# A nanobody against an interleukin-4-like protein from a catshark

A phenylalanine, carried on a helix next to an arginine and a turn away from a tyrosine, was the most distinctive residue of the site examined here. The target was an interleukin-4-like protein from the catshark genus Scyliorhinus, and the binder was a nanobody. Every structure described, and every gain or loss of affinity, was a computational estimate rather than a measurement.

Target sequence: MSQALKAVILLFILASVKCKFQTALKEVIQDLSEEKISCGDTMIHNVDFRMHKCANVSEVFCKAAKALGNIIHNHNCQQFNVFRMYVQTTAIGQNINCTVNEDEEVDLNTFLRGLRIFSKFVRRNSCKL

Starting nanobody: QVQLQESGGGLVQPGGSLRLSCAASGTTLSIYGLGWYRQAPGKERELVASILLGNDTKYAESVEGRFTISRDNVKNTLYLQMNSLKPEDTAMYYCRDFLTDSWGQGTQVTVSS

Residues were numbered sequentially along each chain, not by an antibody scheme. Each variant carried substitutions in the nanobody's binding loops (CDR1 to CDR3) and was compared with the parent sequence, the best design up to that point. The starting nanobody had no reliably modelled position on the target.

## CDR2 and its neighbouring loops

The predicted outcome of Ser50Asp/Asp101Leu for engagement of the target was a loss. The pair added a negative charge to CDR2 and removed one from CDR3. Neither parent nor variant docked convincingly, so no contact could account for the difference.

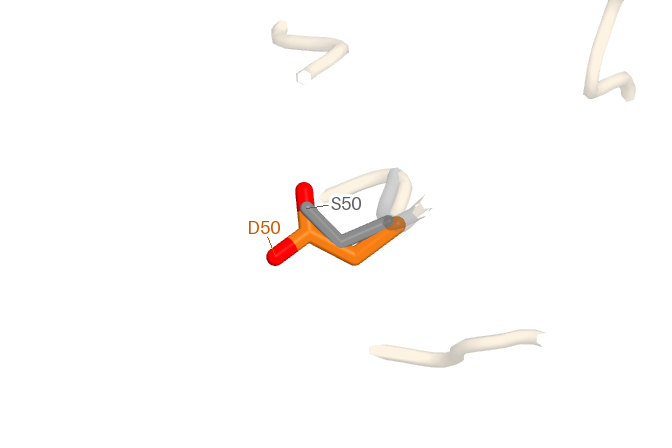
The Ser50Asp site, with no target residue near enough to draw; close-ups show old side chains in gray, new ones in orange and target residues in blue. Only one of the repeated predictions is pictured each time, with dashes for its possible hydrogen bonds; the discussion ignores those that don't recur across predictions.

The Ser50His/Leu52Ile/Leu53Val substitutions reduced predicted affinity. They gave CDR2 an imidazole ring in place of a small hydroxyl side chain and two β-branched residues in place of leucines. The binding mode remained undefined.

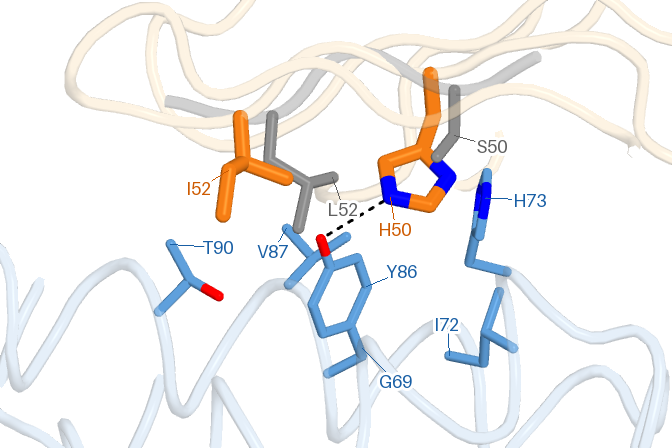
Ser50His and Leu52Ile, with the target's Ile72, His73, Tyr86 and Val87.

The Gly33Thr/Lys58Tyr variant's computed affinity sank below that of the parent sequence. CDR1 acquired a side chain where it had none, and CDR2 exchanged a flexible cation for an aromatic ring. Again there was no dependable interface to interpret.

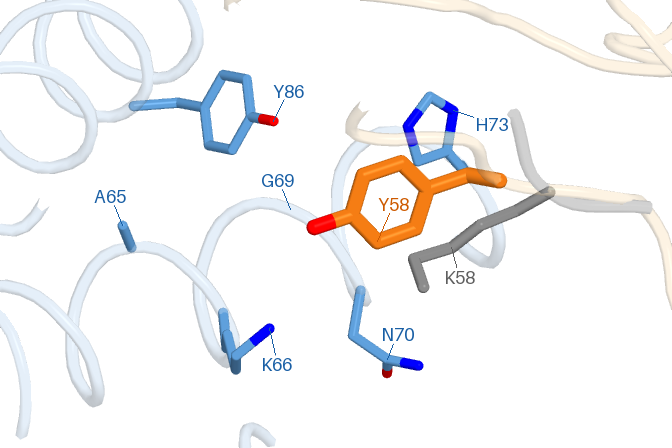
Lys58Tyr, with the target's Gly69, Asn70, His73 and Tyr86.

Modelled affinity following Lys58Gln/Leu99Tyr decreased. A neutral amide in CDR2 and a phenol in CDR3 both offered hydrogen-bonding groups, but the nanobody still found no settled position.

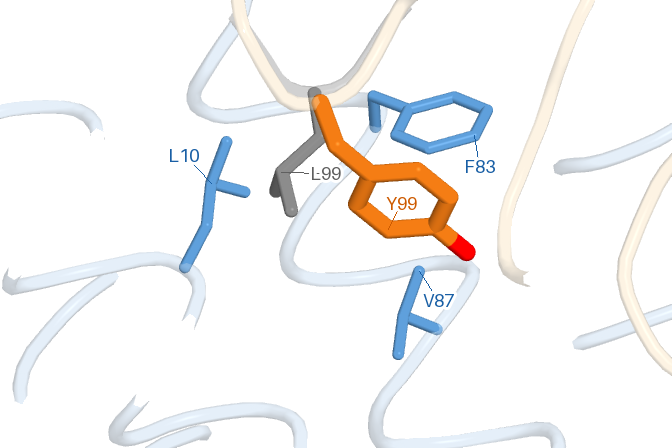
Leu99Tyr, with the target's Leu10, Phe83 and Val87.

For Leu52Ile/Lys58Glu/Tyr59Gln, the predicted outcome was a loss. These CDR2 substitutions reshaped a leucine, reversed a charge and removed a ring, without yielding contacts firm enough to explain the result. The starting sequence remained the parent.

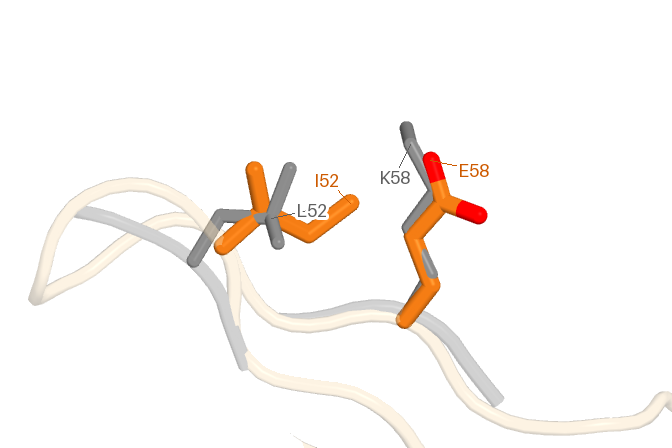
The Leu52Ile and Lys58Glu sites, with no target residue close enough to be shown.

## The helix bearing Phe83

The Arg96Tyr/Leu99Lys/Asp101Pro substitutions, all in CDR3, enhanced predicted affinity, and a defined complex appeared. The new Tyr96 packed against the target's Phe83 and hydrogen-bonded to Asn81 in the adjoining loop. Lys99 only grazed the target's Arg84, and Pro101 made no persistent contact. A tyrosine suits an aromatic surface with a polar edge, because it supplies both a ring and a hydroxyl. Tyr96 was thus the likeliest contributor, although it was not tested alone. This variant became the parent sequence.

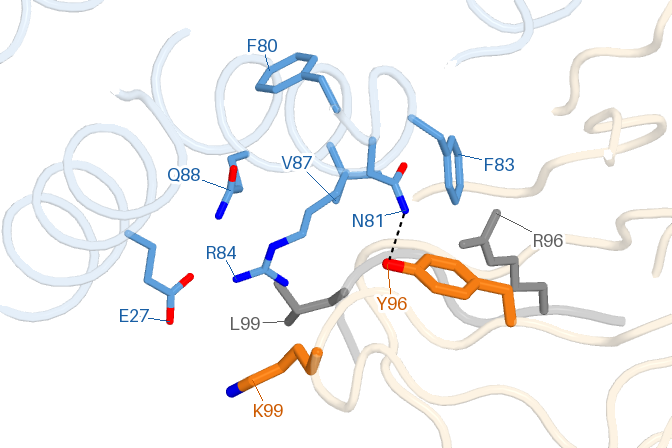
Arg96Tyr and Leu99Lys, with the target's Asn81, Phe83, Arg84 and Val87.

The Tyr32Phe/Gly33Tyr/Tyr96Arg variant's computed affinity fell far below the parent's, and the defined complex disappeared. In CDR1, Tyr32 had lightly touched the target's Lys20 and Val87, and Gly33 its Phe83 and Val87. Restoring Arg96 removed the ring that had met Asn81 and Phe83, while a tyrosine at position 33 may have crowded the helix. Either could have contributed.

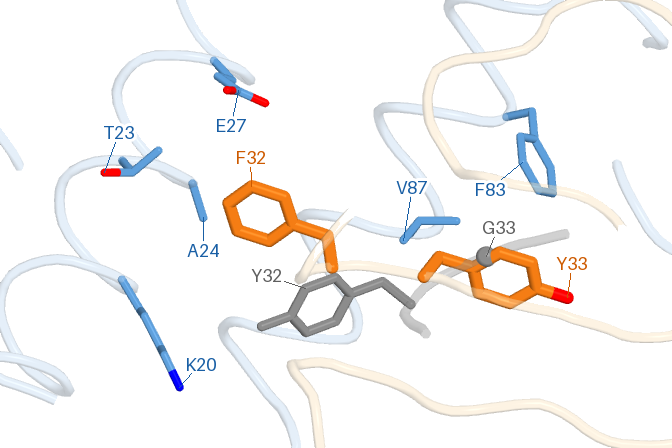
Tyr32Phe and Gly33Tyr, with the target's Lys20, Phe83 and Val87.

Modelled affinity following Ser50Gln/Leu52Val decreased sharply, with no reliable docking. In the parent's CDR2, Ser50 had hydrogen-bonded to the target's His73 and packed on Phe83, while Leu52 had lain across Phe83, Tyr86, Val87 and Thr90. Glutamine was perhaps too long for the first position, and valine the wrong shape for the second.

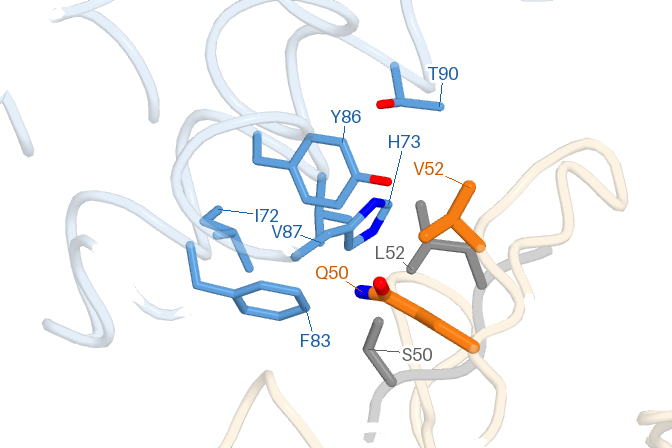
Ser50Gln and Leu52Val, with the target's His73, Phe83, Tyr86, Val87 and Thr90.

The predicted outcome of Leu52Gln/Pro101Ala was a large loss, and the nanobody's placement became uncertain. Glutamine brought a polar amide to the position that had covered a largely nonpolar face of the target's helix, where desolvation would be costly. Pro101 had made no lasting contact, though replacing it could have loosened CDR3. The parent sequence was kept.

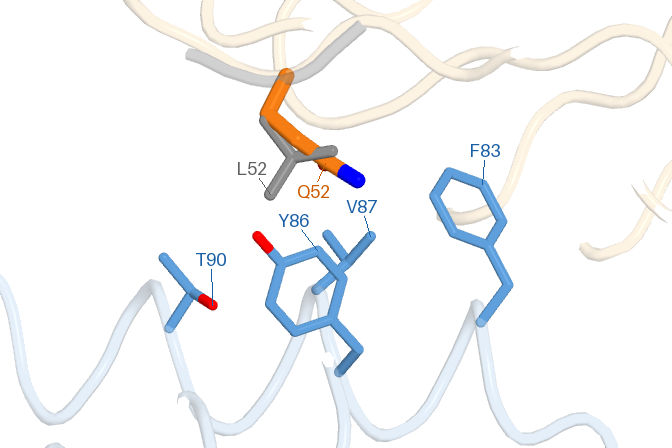
Leu52Gln, laid onto the parent complex, with the target's Phe83, Tyr86, Val87 and Thr90.

## From Arg84 to the Gln94 loop

The Leu53Phe/Phe98Gly substitutions greatly enhanced predicted affinity. In CDR2, Leu53 had only brushed the target's Gln94, whereas Phe53 packed on Thr90 and Ile96 and made a backbone hydrogen bond to Tyr86. In CDR3, Gly98 gave up the phenylalanine's packing on the target's Val87 but kept the backbone hydrogen bond to Arg84.

The interface also changed elsewhere. The nanobody's Tyr32 gained packing on the target's Thr90 and Ala91 and a hydrogen bond to Gln94, while its Glu44, Lys58 and Ala60 lost packing on Asn76, Tyr86 and His73, respectively. Removing one ring and adding another plausibly let the loops settle around the end of the helix, though the two effects could not be separated. Both substitutions were carried forward.

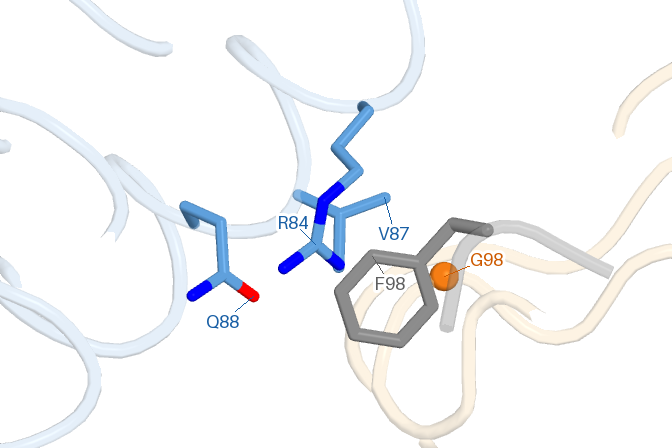
Phe98Gly, with the target's Arg84, Val87 and Gln88.

The Tyr59Gln/Pro101Asn variant's computed affinity rose above the parent's. Gln59 in CDR2 skimmed the target's His73, as the tyrosine had. Asn101 in CDR3 packed on the target's Arg84, as the proline had by then come to do. The nanobody's Lys58 even lost a backbone hydrogen bond to His73, so the contacts did not explain the gain. The variant became the new parent sequence.

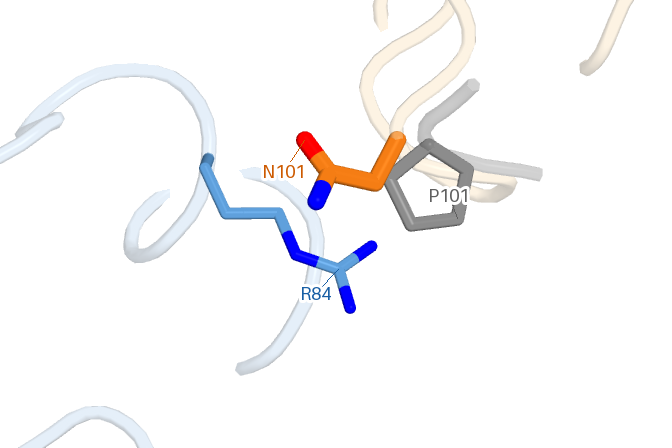
Pro101Asn, with the target's Arg84.

Modelled affinity following Tyr96Leu/Lys99His decreased. Leu96 still packed on the target's Phe83 but had no hydroxyl for Asn81. His99 retained the backbone hydrogen bond to Arg84 and the packing on Val87, but lacked the lysine's contact with Ala91. The nanobody's framework residue Tyr37 also lost its hold on Asn81 and Phe83, and Ser50 its packing on Phe83. This suggested that the groups around Phe83 supported one another, and that nonpolar contact alone was an incomplete replacement.

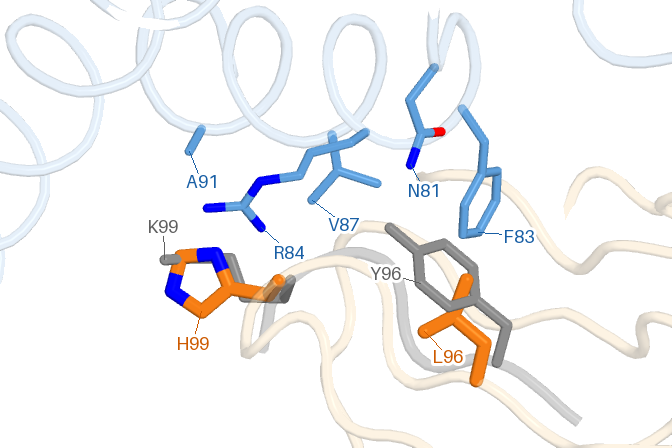
Tyr96Leu and Lys99His, with the target's Asn81, Phe83, Arg84, Val87 and Ala91.

The predicted outcome of Ile51Asp/Thr100Lys was a large loss. Ile51 in CDR2 and Thr100 in CDR3 had made only glancing contact with the target's Phe83 and Arg84, respectively, and neither replacement made a steady one. The nanobody shifted. Its Tyr32, Leu52 and Phe53 found new packing on Val87, Thr90 and Ala91, but Tyr32 and Tyr37 lost their hydrogen bonds to Gln94 and Asn81, and Glu44 left Gln78.

Position 51 usually faces a nanobody's core, so aspartate may have disturbed the support for CDR2. Lys100 may also have been repelled by the target's Arg84. Neither substitution was retained.

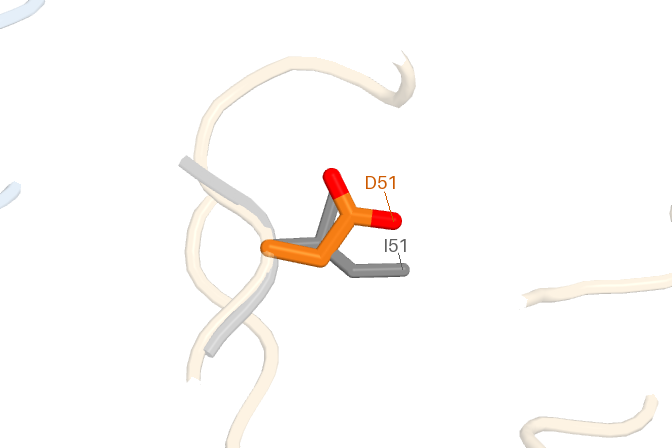
The Ile51Asp site, with no target residue within drawing range.

## The surface around His73, Tyr86 and Val87

The Leu52Trp/Phe53Ala substitutions strongly reduced predicted affinity and left no trustworthy complex. Leu52 had packed on the target's Ile72 and Tyr86, and Phe53 on Thr90, Gln94 and Ile96. Moving the aromatic bulk one position along CDR2 probably overfilled the first patch and left the second uncovered.

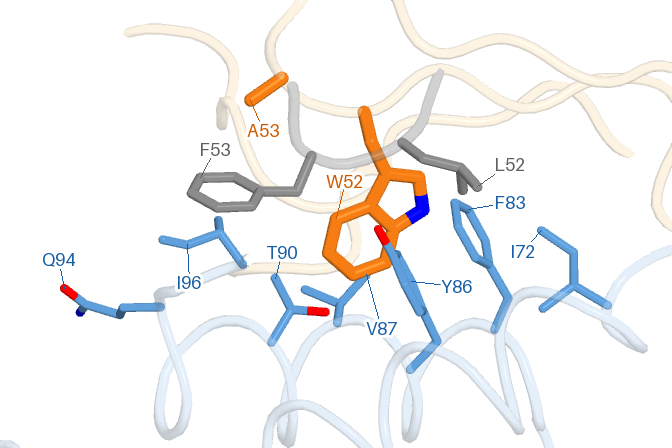
Leu52Trp and Phe53Ala, laid onto the parent complex, with the target's Ile72, Tyr86, Thr90, Gln94 and Ile96.

The Tyr32Thr/Ser50Tyr/Phe53Trp variant's computed affinity dropped far below the parent's. Thr32 kept none of the tyrosine's contacts with the target's Thr90, Ala91 and Gln94. Tyr50 packed on Ile72, Phe83 and Tyr86 but lacked the serine's hydrogen bond to His73. Trp53 lay on Thr90 and Ala91, without the phenylalanine's contacts to Tyr86, Gln94 and Ile96. In the nanobody's framework, Tyr37 lost its packing on Phe83, and Leu47 lost packing on Ile72 and a backbone hydrogen bond to His73. The larger rings apparently gained surface at the expense of the existing fit.

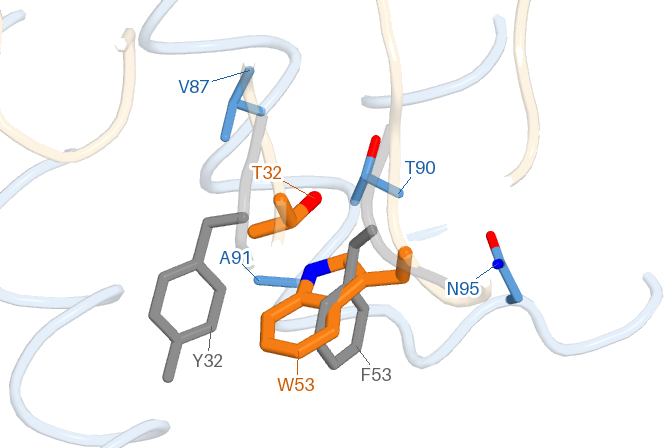
Tyr32Thr and Phe53Trp, with the target's Val87, Thr90, Ala91 and Asn95.

Modelled affinity following Ser50Thr/Leu52Glu/Asn101Glu decreased steeply, and the binding mode was no longer defined. Threonine kept a hydroxyl but added a methyl where Ser50 had met the target's His73 and Phe83. Glu52 placed a charge where leucine had covered Ile72 and Tyr86, a likely liability. Glu101 might have been expected to pair with the target's Arg84, but any such benefit did not rescue the variant.

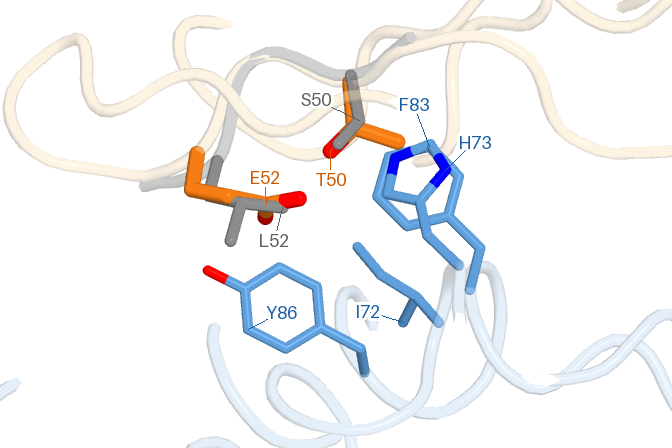
Ser50Thr and Leu52Glu, laid onto the parent complex, with the target's Ile72, His73, Phe83 and Tyr86.

The predicted outcome of Leu52Ser/Lys58Thr was a large loss, again without a reliable complex. Serine offered little to replace the leucine's packing on the target's Ile72 and Tyr86. Lys58 had packed on the target's His73 and hydrogen-bonded to the backbone of Gly69, a span that threonine probably could not cover.

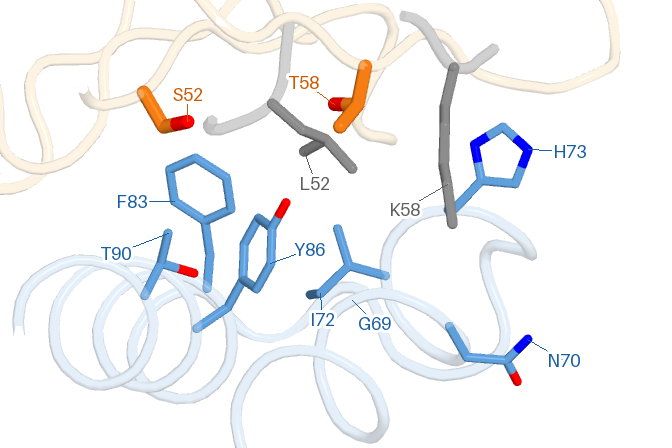
Leu52Ser and Lys58Thr, with the target's Gly69, Ile72, His73 and Tyr86.

The Gly33Tyr/Lys99Leu/Asn101Tyr substitutions greatly reduced predicted affinity, and the nanobody lost its defined position. Gly33 had sat just against the target's Phe83 and Val87, where a ring may not have had room. Lys99 had bonded to Arg84 through its backbone and packed on Val87 and Ala91, a reach that a branched leucine might not reproduce. Tyr101 added bulk where asparagine had rested on Arg84. The individual costs remained unresolved.

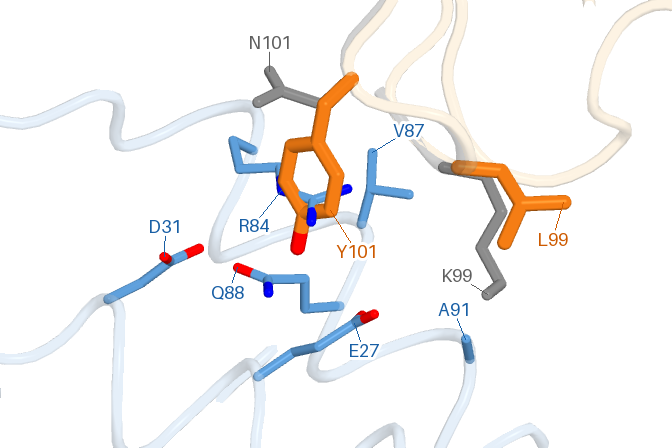
Lys99Leu and Asn101Tyr, laid onto the parent complex, with the target's Arg84, Val87, Gln88 and Ala91.

## The assembled interface

The best design overall was the Tyr59Gln/Pro101Asn variant, which differed from the start by Leu53Phe/Tyr59Gln/Arg96Tyr/Phe98Gly/Leu99Lys/Asp101Asn. Its predicted affinity was far higher than the starting nanobody's, and its interface was modelled with confidence.

Final nanobody: QVQLQESGGGLVQPGGSLRLSCAASGTTLSIYGLGWYRQAPGKERELVASILFGNDTKQAESVEGRFTISRDNVKNTLYLQMNSLKPEDTAMYYCYDGKTNSWGQGTQVTVSS

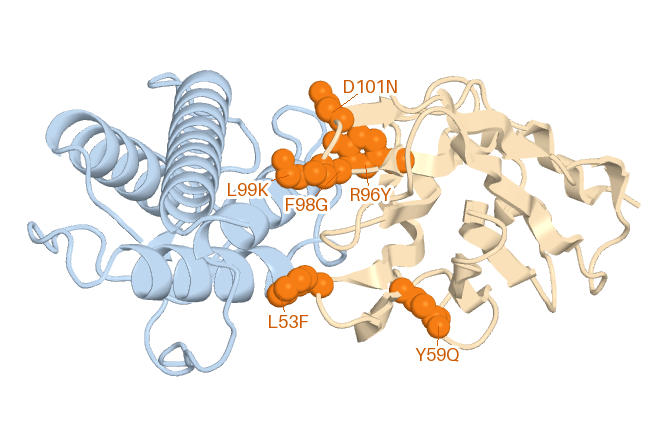
The final complex, with the target in pale blue, the nanobody in pale orange and the side chains that differ from the start as orange spheres.

The predictions favored a binder that surrounded the target's Phe83 and satisfied the polar groups beside it. The nanobody's Tyr37 and Tyr96 each packed on that ring and hydrogen-bonded to Asn81. Leu47 and a small Ser50 met both Phe83 and His73, while a long Lys58 reached the Gly69 backbone. At the margin, the nanobody's Ala60 backbone bonded to His73 and its Glu44 rested on Gln78.

Along the helix, the favored arrangement placed a leucine at binder position 52 against the target's Ile72 and Tyr86, a phenylalanine at 53 over Thr90 and Ile96, and a tyrosine at 32 covering Ala91 and bonding to Gln94. The target's Arg84 was held by the backbones of Gly98 and Lys99, with Asn101 packed alongside and the lysine chain extending over Val87 and Ala91.

The predictions disfavored variants that enlarged binder positions 33 or 50, replaced Leu52, shortened Lys58, removed the tyrosines at 32 or 96, or put charges at 51 and 100. Because every variant combined substitutions, these preferences were inferences from groups of changes. Together they pointed to closely fitted nonpolar side chains bordered by hydrogen bonds, with little tolerance for added bulk beside Phe83.